# Mutations in a nanobody designed against a bacterial DUF1788 domain-containing protein

Target sequence: MSDWKRRLTQDLEPVLMADDPRPQISAYHDMPYAIFRYLPEHEFAVRQEVALLRTRLEQAGKRVTVISLARCLQEAFAREGLSMKRIMQAEKRTGTDRMVATVHGILSHRQPLDDLVAEHMPAEADPRRDVVFITRAGALFPFYRTSSLLEQLKGKVHVPSVLFYPGELDGAAGLRFMGVLDAEHNYRPKIF

Starting nanobody sequence: EVQLLESGGGEVQPGGSLRLSCAASGFTFSDYDMHWYRQAPGKQREWVSTITTFGFKFYAESVKGRFTISRDNAKNTLYLQMSSLRAEDTAVYYCARDTLFAIEPPVWGQGTLVTVKP

Here is the predicted structure of the unmutated complex.
């Protein structure tokens, strides 16, 4: 059994199956989320196993809501009246750094990504029944740091939530996004 | 109907080059991240390379520096330029379209065979 599959089924799943997963994933009630990290090369295999995990949790009486950050990104662009084609045309004129800064500004200020994620959270949520999967974090590369998203979600997420993170461990509590960006070591959530 | 049709495979000597193509239809090609995977006989399918809608490129360590992924959105075509080919690169190469939904499977092409002769 692969390392990531073992961590998903033997470490994370029992926590999410608990009557109240929150004490096992965070000491903070306004940050009830964990990180499940996996190498980007396993993305499609991880997605398949996460779908099976959702099924098992639902069979056990949990309600699983899946939030795609790829979809949230497209929603942010749509609300700004932007297409991928227009953004790429601007990149050719102004360079990659300015394009990245523009997209970051959209996600930080004009259509805040944390607000878009919060809009998809289950209504009248029950932290003993509801589990949220936040997925497709790789779509944010290089526009938006996942650490920033988790910090901005503070106080907006009230049910056990898992961020599925494509990246590498760096030490006990550090993560390198997509295996490319410099490590960030201030992650408060439990890393599985 | 979404379709992905790979071409450009064949036999090549070690150190040689090939260019694979993947013709896409049935969807707005420019909206999707695209991937190359490969499967050698008796092995599991393994990731080779990814290109995002924004043109950011990622490579498996085993191919980094030798393979280049690219896309032509006007022609709805994904490419993999392979150089310095080695025997271990022998595999069926698959094009894959990503999805916007985290837990749905990708769309796979039928594959094209690359054989690097000893």
């Amino acid at each position: 059994m692969s390392d990531w599959k073992r961590r998903l089924t033997q470490d994370l799943e029992p926590v999410l199956m608990a009557d109240d997963p929150r004490p096992q994933i965070s000491a903070y009630h306004d940050m009830p989320y964990a990180i499940f990290r996996y190498l980007p090369e396993h993305e499609f295999a991880v997605r398949q196993e996460v779908a099976l995990l959702r099924t098992r949790l639902e069979q056990a009486g949990k309600r699983v809501t899946v939030i795609s950050l790829a979809r949230c990104l497209q929603e942010a662009f749509a609300r700004e009246g932007l297409s991928m084609k227009r953004i790429m045309q601007a990149e050719k004129r102004t360079g990659t750094d300015r394009m990245v800064a523009t997209v970051h500004g959209i996600l930080s200020h004009r259509q805040p990504l944390d607000d878009l994620v919060a809009e998809h959270m289950p209504a009248e949520a029950d932290p003993r029944r509801d589990v949220v999967f936040i997925t497709r974090a790789g779509a944010l590369f290089p526009f938006y740091r996942t650490s920033s998203l988790l910090e901005q979600l503070k106080g907006k997420v009230h049910v056990p939530s898992v961020l599925f993170y494509p990246g590498e461990l760096d030490g006990a509590a550090g993560l390198r996004f997509m295996g490319v960006l410099d490590a960030e070591h201030n992650y408060r959530p439990k890393i599985f | 109907e979404v379709q992905l049709l790979e071409s450009g495979g064949g036999e090549v000597q070690p150190g040689g080059s090939l260019r694979l193509s993947c013709a896409a239809s049935g969807f707005t090609f420019s909206d999707y991240d695209m991937h190359w995977y490969r499967q050698a006989p008796g092995k599991q399918r393994e990731w080779v390379s990814t290109i995002t809608t924004f043109g950011f490129k990622f490579y498996a360590e085993s191919v980094k520096g030798r393979f280049t992924i690219s896309r032509d959105n006007a022609k709805n075509t994904l490419y993999l330029q392979m150089s310095s080919l080695r025997a271990e690169d022998t595999a069926v190469y698959y094009c894959a379209r990503d999805t916007l939904f985290a837990i749905e499977p990708p769309v796979w092409g039928q594959g094209t065979l690359v054989t690097v002769k000893p």

The site on the target combined greasy and charged surfaces. The binder's CDR2 residues Phe54, Phe56 and Phe58 covered a hydrophobic patch that included target Phe77, Met84, Met99, Phe141 and Phe143. CDR3 lay across target Phe44, Val50, Val66 and Ser68, among three target arginines: Arg47, Arg71 and Arg136.

None of these nanobodies was made or assayed; all structures and binding outcomes were computed. Numbering runs sequentially along each chain and follows no antibody scheme. Each candidate was built from the current lead and compared with it, beginning with the starting design.

## D98K

My read on D98K was a large predicted loss in affinity. Binder Asp98, in CDR3, had formed salt bridges with target Arg47 and Arg136 while resting against Phe44. With lysine there, no reliable complex could be modelled. The likely cause was charge reversal, which would turn attraction to those arginines into repulsion. The starting design remained the lead.

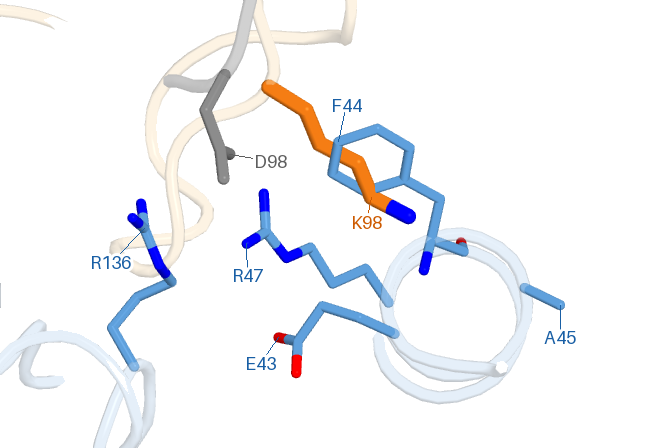
D98K laid onto the earlier pose near target Phe44, Arg47 and Arg136, with the old side chain gray, the new one orange and target residues blue. These views use one predicted model apiece and draw its polar contacts as dashes; a bond that most other predictions lack is treated as absent in the text.

## L100M

L100M probably left the binder holding the target about as tightly, according to the prediction. At this CDR3 position, both leucine and methionine touched target Gln74 and made a backbone hydrogen bond to target Ser68. Exchanging similarly sized hydrophobic side chains seemed to matter little, and the mutation was not kept.

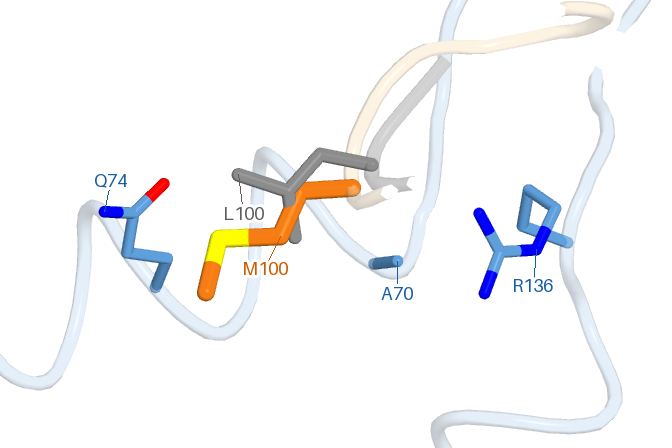
L100M beside target Ala70, Gln74 and Arg136.

## F54I

Predicted binding with F54I worsened. Binder Phe54 had nestled among target Phe77, Met84, Ile87, Met88, Met99 and Phe143. The candidate docked differently, with Ile54 against target Gly105 and Ser108. A shorter, beta-branched side chain may have filled the original pocket too poorly to hold the pose. The current lead stood.

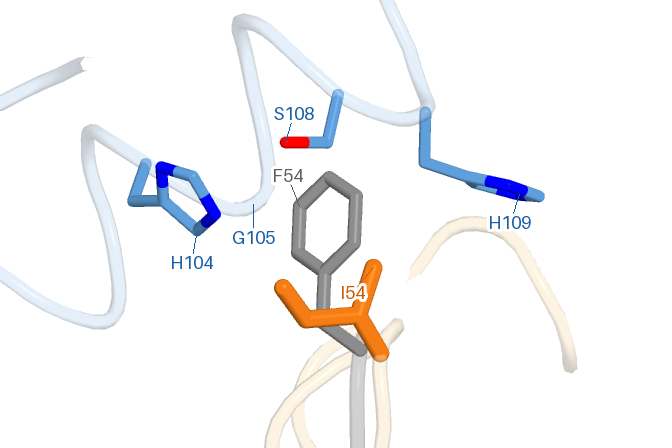
F54I, with the old binder laid onto the new pose, near target His104, Gly105, Ser108 and His109.

## T53E/F58L

I read T53E/F58L as a steep drop in expected affinity. In CDR2, Thr53 had only grazed target Met84 and Met88, while Phe58 had lain against target Phe141, Met178 and Val180. The candidate yielded no trustworthy pose. A charge beside the hydrophobic patch, the loss of an aromatic ring, or both could have been responsible. Neither mutation went forward.

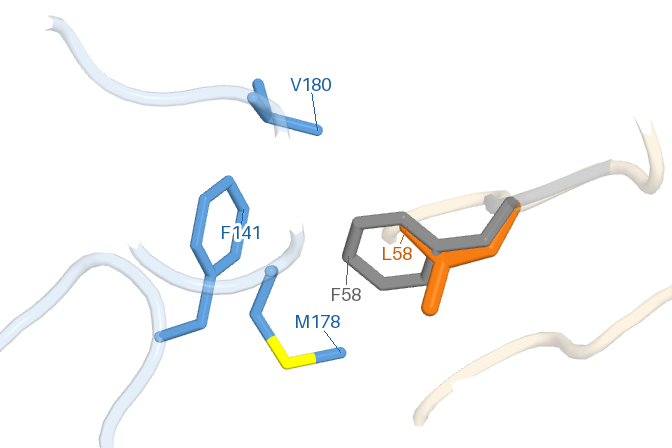
F58L laid onto the earlier pose, with target Phe141, Met178 and Val180.

## I103L

I103L probably tightened the binder's grip, as modelled. In CDR3, Leu103 met target Val50, Ala51 and Val66, just as isoleucine had, and elsewhere binder Thr53 settled against target Met84. Moving the side chain's branch farther from the backbone may have improved the fit, although the unchanged partners at 103 did not explain the gain. This candidate became the current lead.

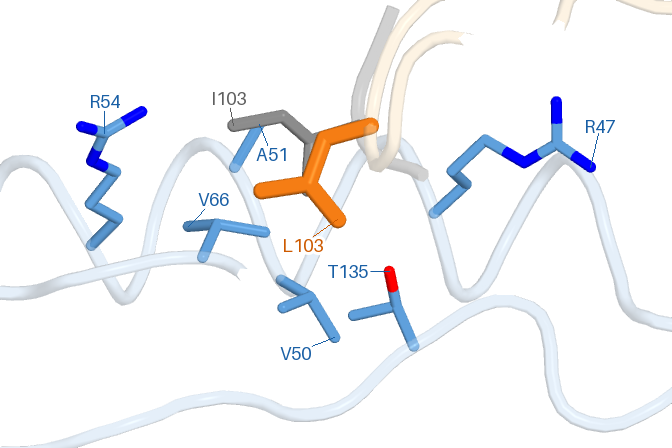
I103L among target Arg47, Val50, Ala51 and Val66.

## F54W/D98Y/P106V

Computed binding with F54W/D98Y/P106V worsened sharply, and no dependable pose emerged. Tryptophan brought a larger ring to the pocket around target Phe77, tyrosine removed the charge that had paired with target Arg47 and Arg136, and valine replaced a CDR3 proline resting on target Phe44. Losing Asp98 was a plausible cause given D98K, but the effects could not be separated. All three mutations were dropped.

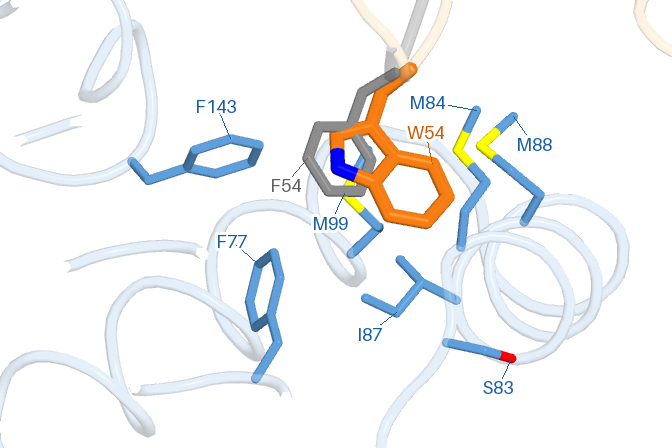
F54W laid onto the earlier pose, with target Phe77, Met84, Ile87 and Phe143.

## F54M/L100P/A102G

My read on F54M/L100P/A102G was a predicted gain in affinity. Binder Met54 occupied the hydrophobic pocket and reached target Met88 and Met99, which Phe54 had not packed against in the current lead. Pro100 kept the backbone hydrogen bond to target Ser68 and the contact with Gln74, adding Ala70 and Arg71. Gly102 gave up alanine's packing against target Val66 and Ser68 and merely brushed the surface.

Flexible methionine may have adapted to the pocket, and proline may have steadied CDR3, but no single mutation could be credited. All three entered the lead.

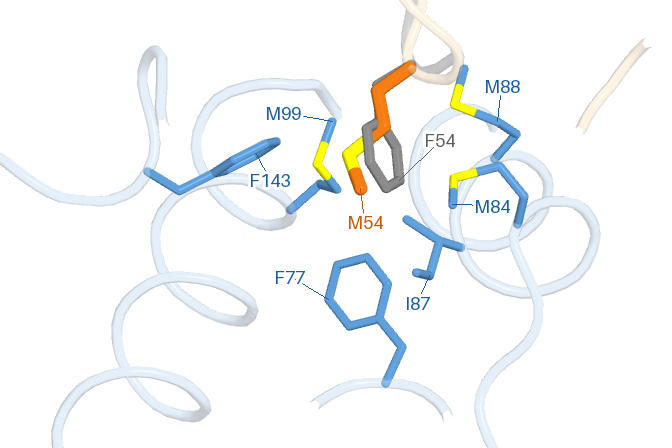
F54M surrounded by target Phe77, Met84, Ile87, Met88, Met99 and Phe143.

## T53E

T53E alone probably left the binder far more weakly bound, by the prediction. Glu53 still touched target Met84, as threonine had, but CDR3 lost contacts: Pro100 with target Ala70, Leu103 with target Arg47, and the Phe101 backbone hydrogen bond to target Arg136. A carboxylate at the edge of a greasy patch may have been costly to shield from water and shifted the binder. This suggested that T53E could have sufficed for the earlier T53E/F58L loss. Thr53 stayed.

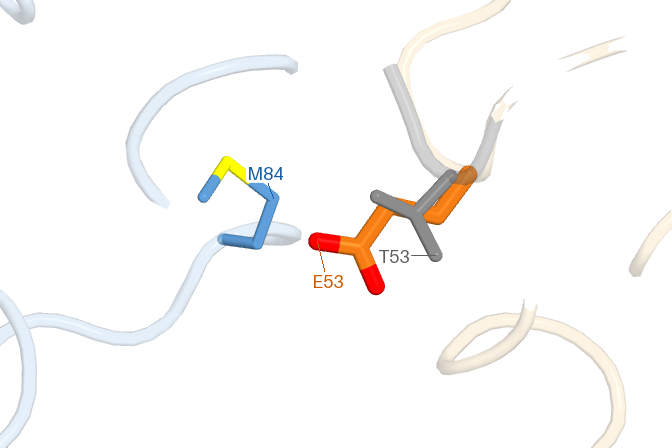
T53E next to target Met84.

## F58V/L103M

Modelled binding with F58V/L103M fell heavily. Binder Val58 retained target Phe141 but no longer reached Met178 or Val180. Met103 kept target Val50, Ala51 and Val66 but lost Arg47. Binder Pro100 also left target Ala70 and Gln74, and Phe101 lost its hydrogen bond to target Arg136.

New contacts from binder Trp47 to target Pro40 and from binder Phe56 to target Val100 evidently did not compensate. The shorter reach at 58 was a reasonable suspect, though it was not isolated. The lead was unchanged.

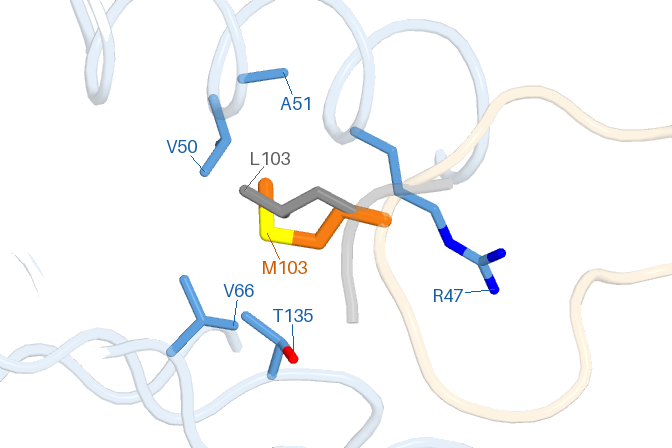
L103M with target Arg47, Val50, Ala51 and Val66.

## M54F/F101D

I read M54F/F101D as a rise in computed affinity. The restored Phe54 kept all of methionine's partners and added target Leu73. In CDR3, Phe101 had leaned on target Arg71; Asp101 formed a salt bridge with it and preserved the backbone hydrogen bond to target Arg136. Fuller pocket occupancy and charge pairing were both plausible contributors, in unknown shares. The pair was carried into the current lead.

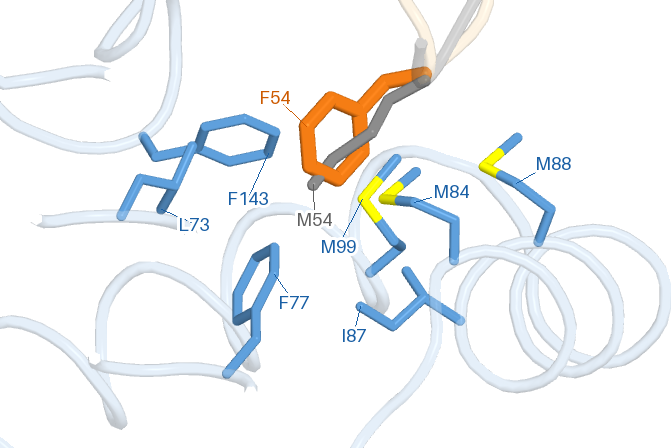
M54F among target Leu73, Phe77, Met84, Ile87, Met88, Met99 and Phe143.

## G102E/E104Q

G102E/E104Q probably left the predicted hold on the target about the same. Binder Glu102 packed against target Val66 and Ser68, which glycine had only skimmed. Gln104 kept the hydrogen bond that Glu104 had made to target Arg47, presumably because a backbone bond did not require the side chain's charge. The extra packing brought no evident net benefit, and neither CDR3 mutation was adopted.

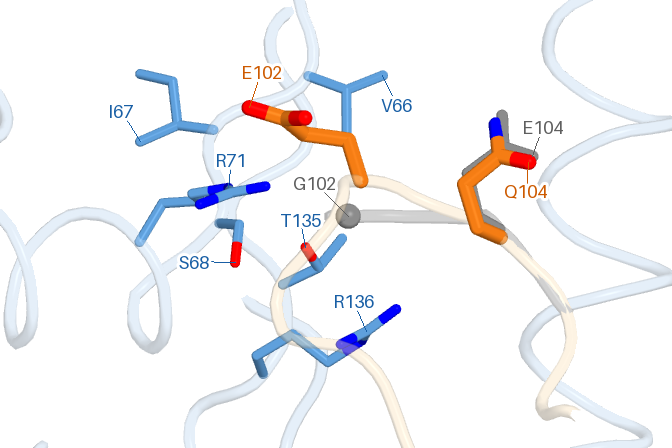
G102E/E104Q with target Val66, Ser68, Arg71, Thr135 and Arg136.

## F54V/P106M

Expected binding with F54V/P106M worsened greatly. Binder Val54 reached only target Met99 and Phe143, abandoning most of the pocket. Met106 lost proline's contact with target Phe44 and scarcely met Glu43 and Arg47. Binder His35 and Asp98 also came away from target Phe44, and binder Phe56 from target Phe143. Packing thus thinned around both mutations, so either could have contributed. Both were discarded.

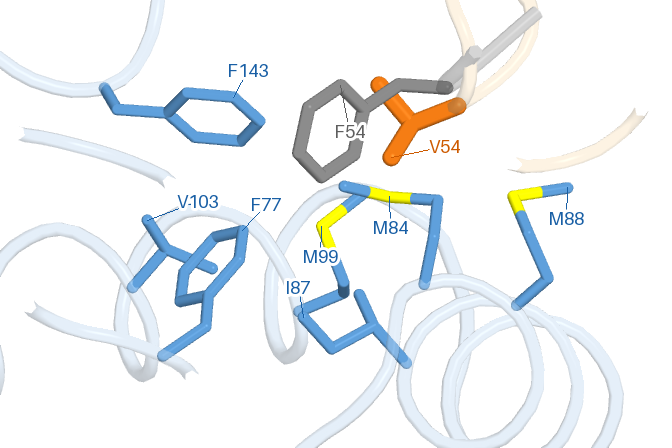
F54V with target Phe77, Met84, Ile87, Met99 and Phe143.

## F56Q/D101Y

My read on F56Q/D101Y was a major loss in modelled affinity. Binder Phe56 had spanned target Thr96, Met99, Phe141, Pro142 and Phe143, whereas polar Gln56 touched only Pro142. Tyr101 traded the salt bridge for packing against target Ser68 and Arg71, and its backbone hydrogen bond moved from Arg136 to Thr135.

Binder Asp33 gained a salt bridge to target Arg136, Leu103 exchanged target Arg47 for Thr135, and Pro100 lost target Ala70 and Gln74. Giving up aromatic packing and the Arg71 charge pair together probably outweighed the additions. The current lead was retained.

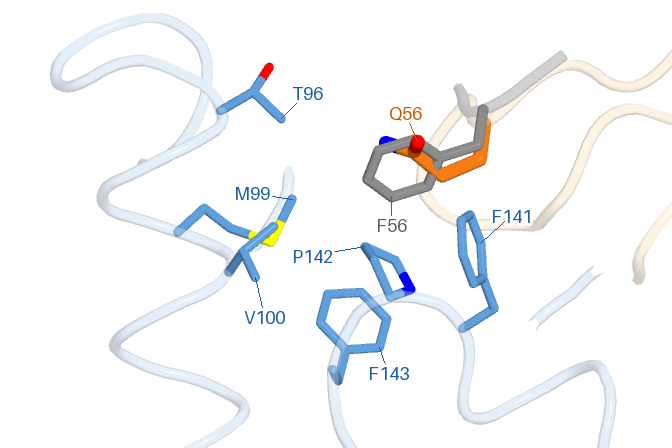
F56Q near target Thr96, Met99, Phe141, Pro142 and Phe143.

## F54R

F54R probably left the binder clinging much less tightly, as computed. Arg54 still met target Phe77, Met84 and Phe143, but lost Leu73, Ile87, Met88 and Met99. The likely difficulty was placing a positive charge in a hydrophobic pocket with no acidic partner. Phe54 was kept.

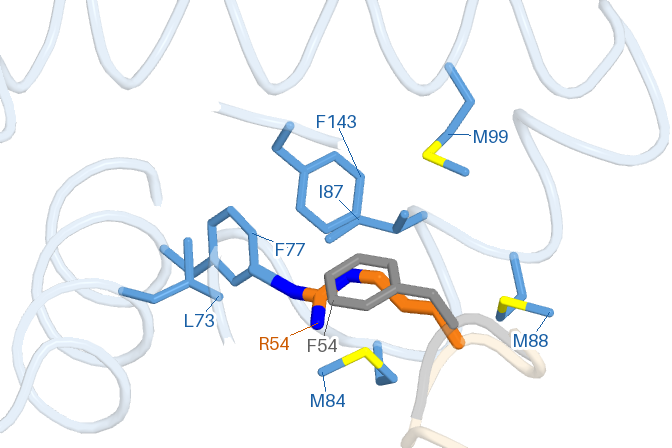
F54R with target Leu73, Phe77, Met84, Ile87, Met88, Met99 and Phe143.

## G102A

Predicted binding with G102A held about level. Alanine's methyl group restored packing against target Val66 and Ser68, where glycine had made only faint contact. This neutral reversal suggested that A102G had contributed little to the gain from F54M/L100P/A102G. Gly102 remained in the lead.

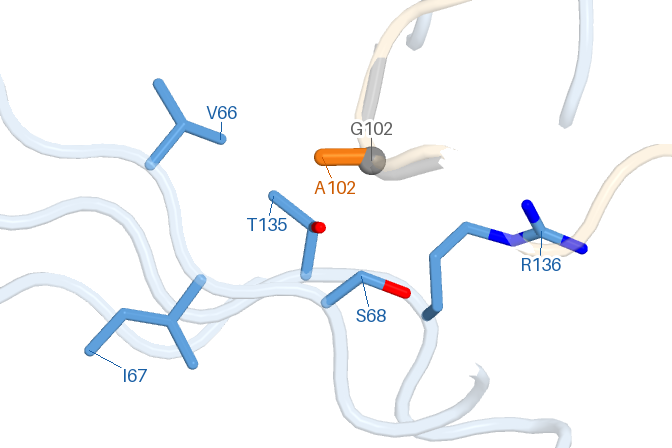
G102A beside target Val66, Ser68, Thr135 and Arg136.

## The resulting design

The best design overall was the M54F/F101D candidate, which was predicted to bind far better than the start and had a confidently modelled interface. Because position 54 had returned to phenylalanine, its net mutations were L100P/F101D/A102G/I103L, all in CDR3.

Final nanobody sequence: EVQLLESGGGEVQPGGSLRLSCAASGFTFSDYDMHWYRQAPGKQREWVSTITTFGFKFYAESVKGRFTISRDNAKNTLYLQMSSLRAEDTAVYYCARDTPDGLEPPVWGQGTLVTVKP

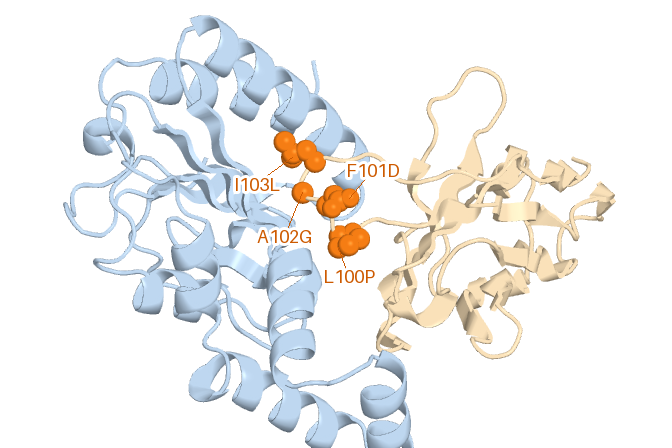
The whole final complex, with the target pale blue, the binder pale orange and the side chains that differ from the start as orange spheres.

## What this target wants from a binder

The predictions favored large hydrophobic side chains in CDR2. Binder position 54 suited phenylalanine, and methionine was accommodated in an improved combination. Isoleucine and arginine lost ground alone, as did valine and tryptophan alongside other mutations. Phe56 and Phe58 covered the rest of the patch and appeared worth keeping, although neither was varied alone. Neighboring position 53 favored small, neutral threonine over glutamate.

In CDR3, the predictions favored acids facing the target's arginines: Asp98 for Arg47 and Arg136, and, on evidence from paired mutations only, Asp101 for Arg71. Leucine was preferred to isoleucine at 103, against target Val50, Ala51 and Val66. Pro100 added packing while preserving its backbone hydrogen bond, and binder His35, Tyr37, Pro106 and Trp108 gathered around target Phe44. Binder positions 102 and 104 tolerated the changes tried.

The changes to avoid, by these predictions, were charge in or beside the hydrophobic pocket, small or polar replacements for the CDR2 phenylalanines, and removal of the acid at 98.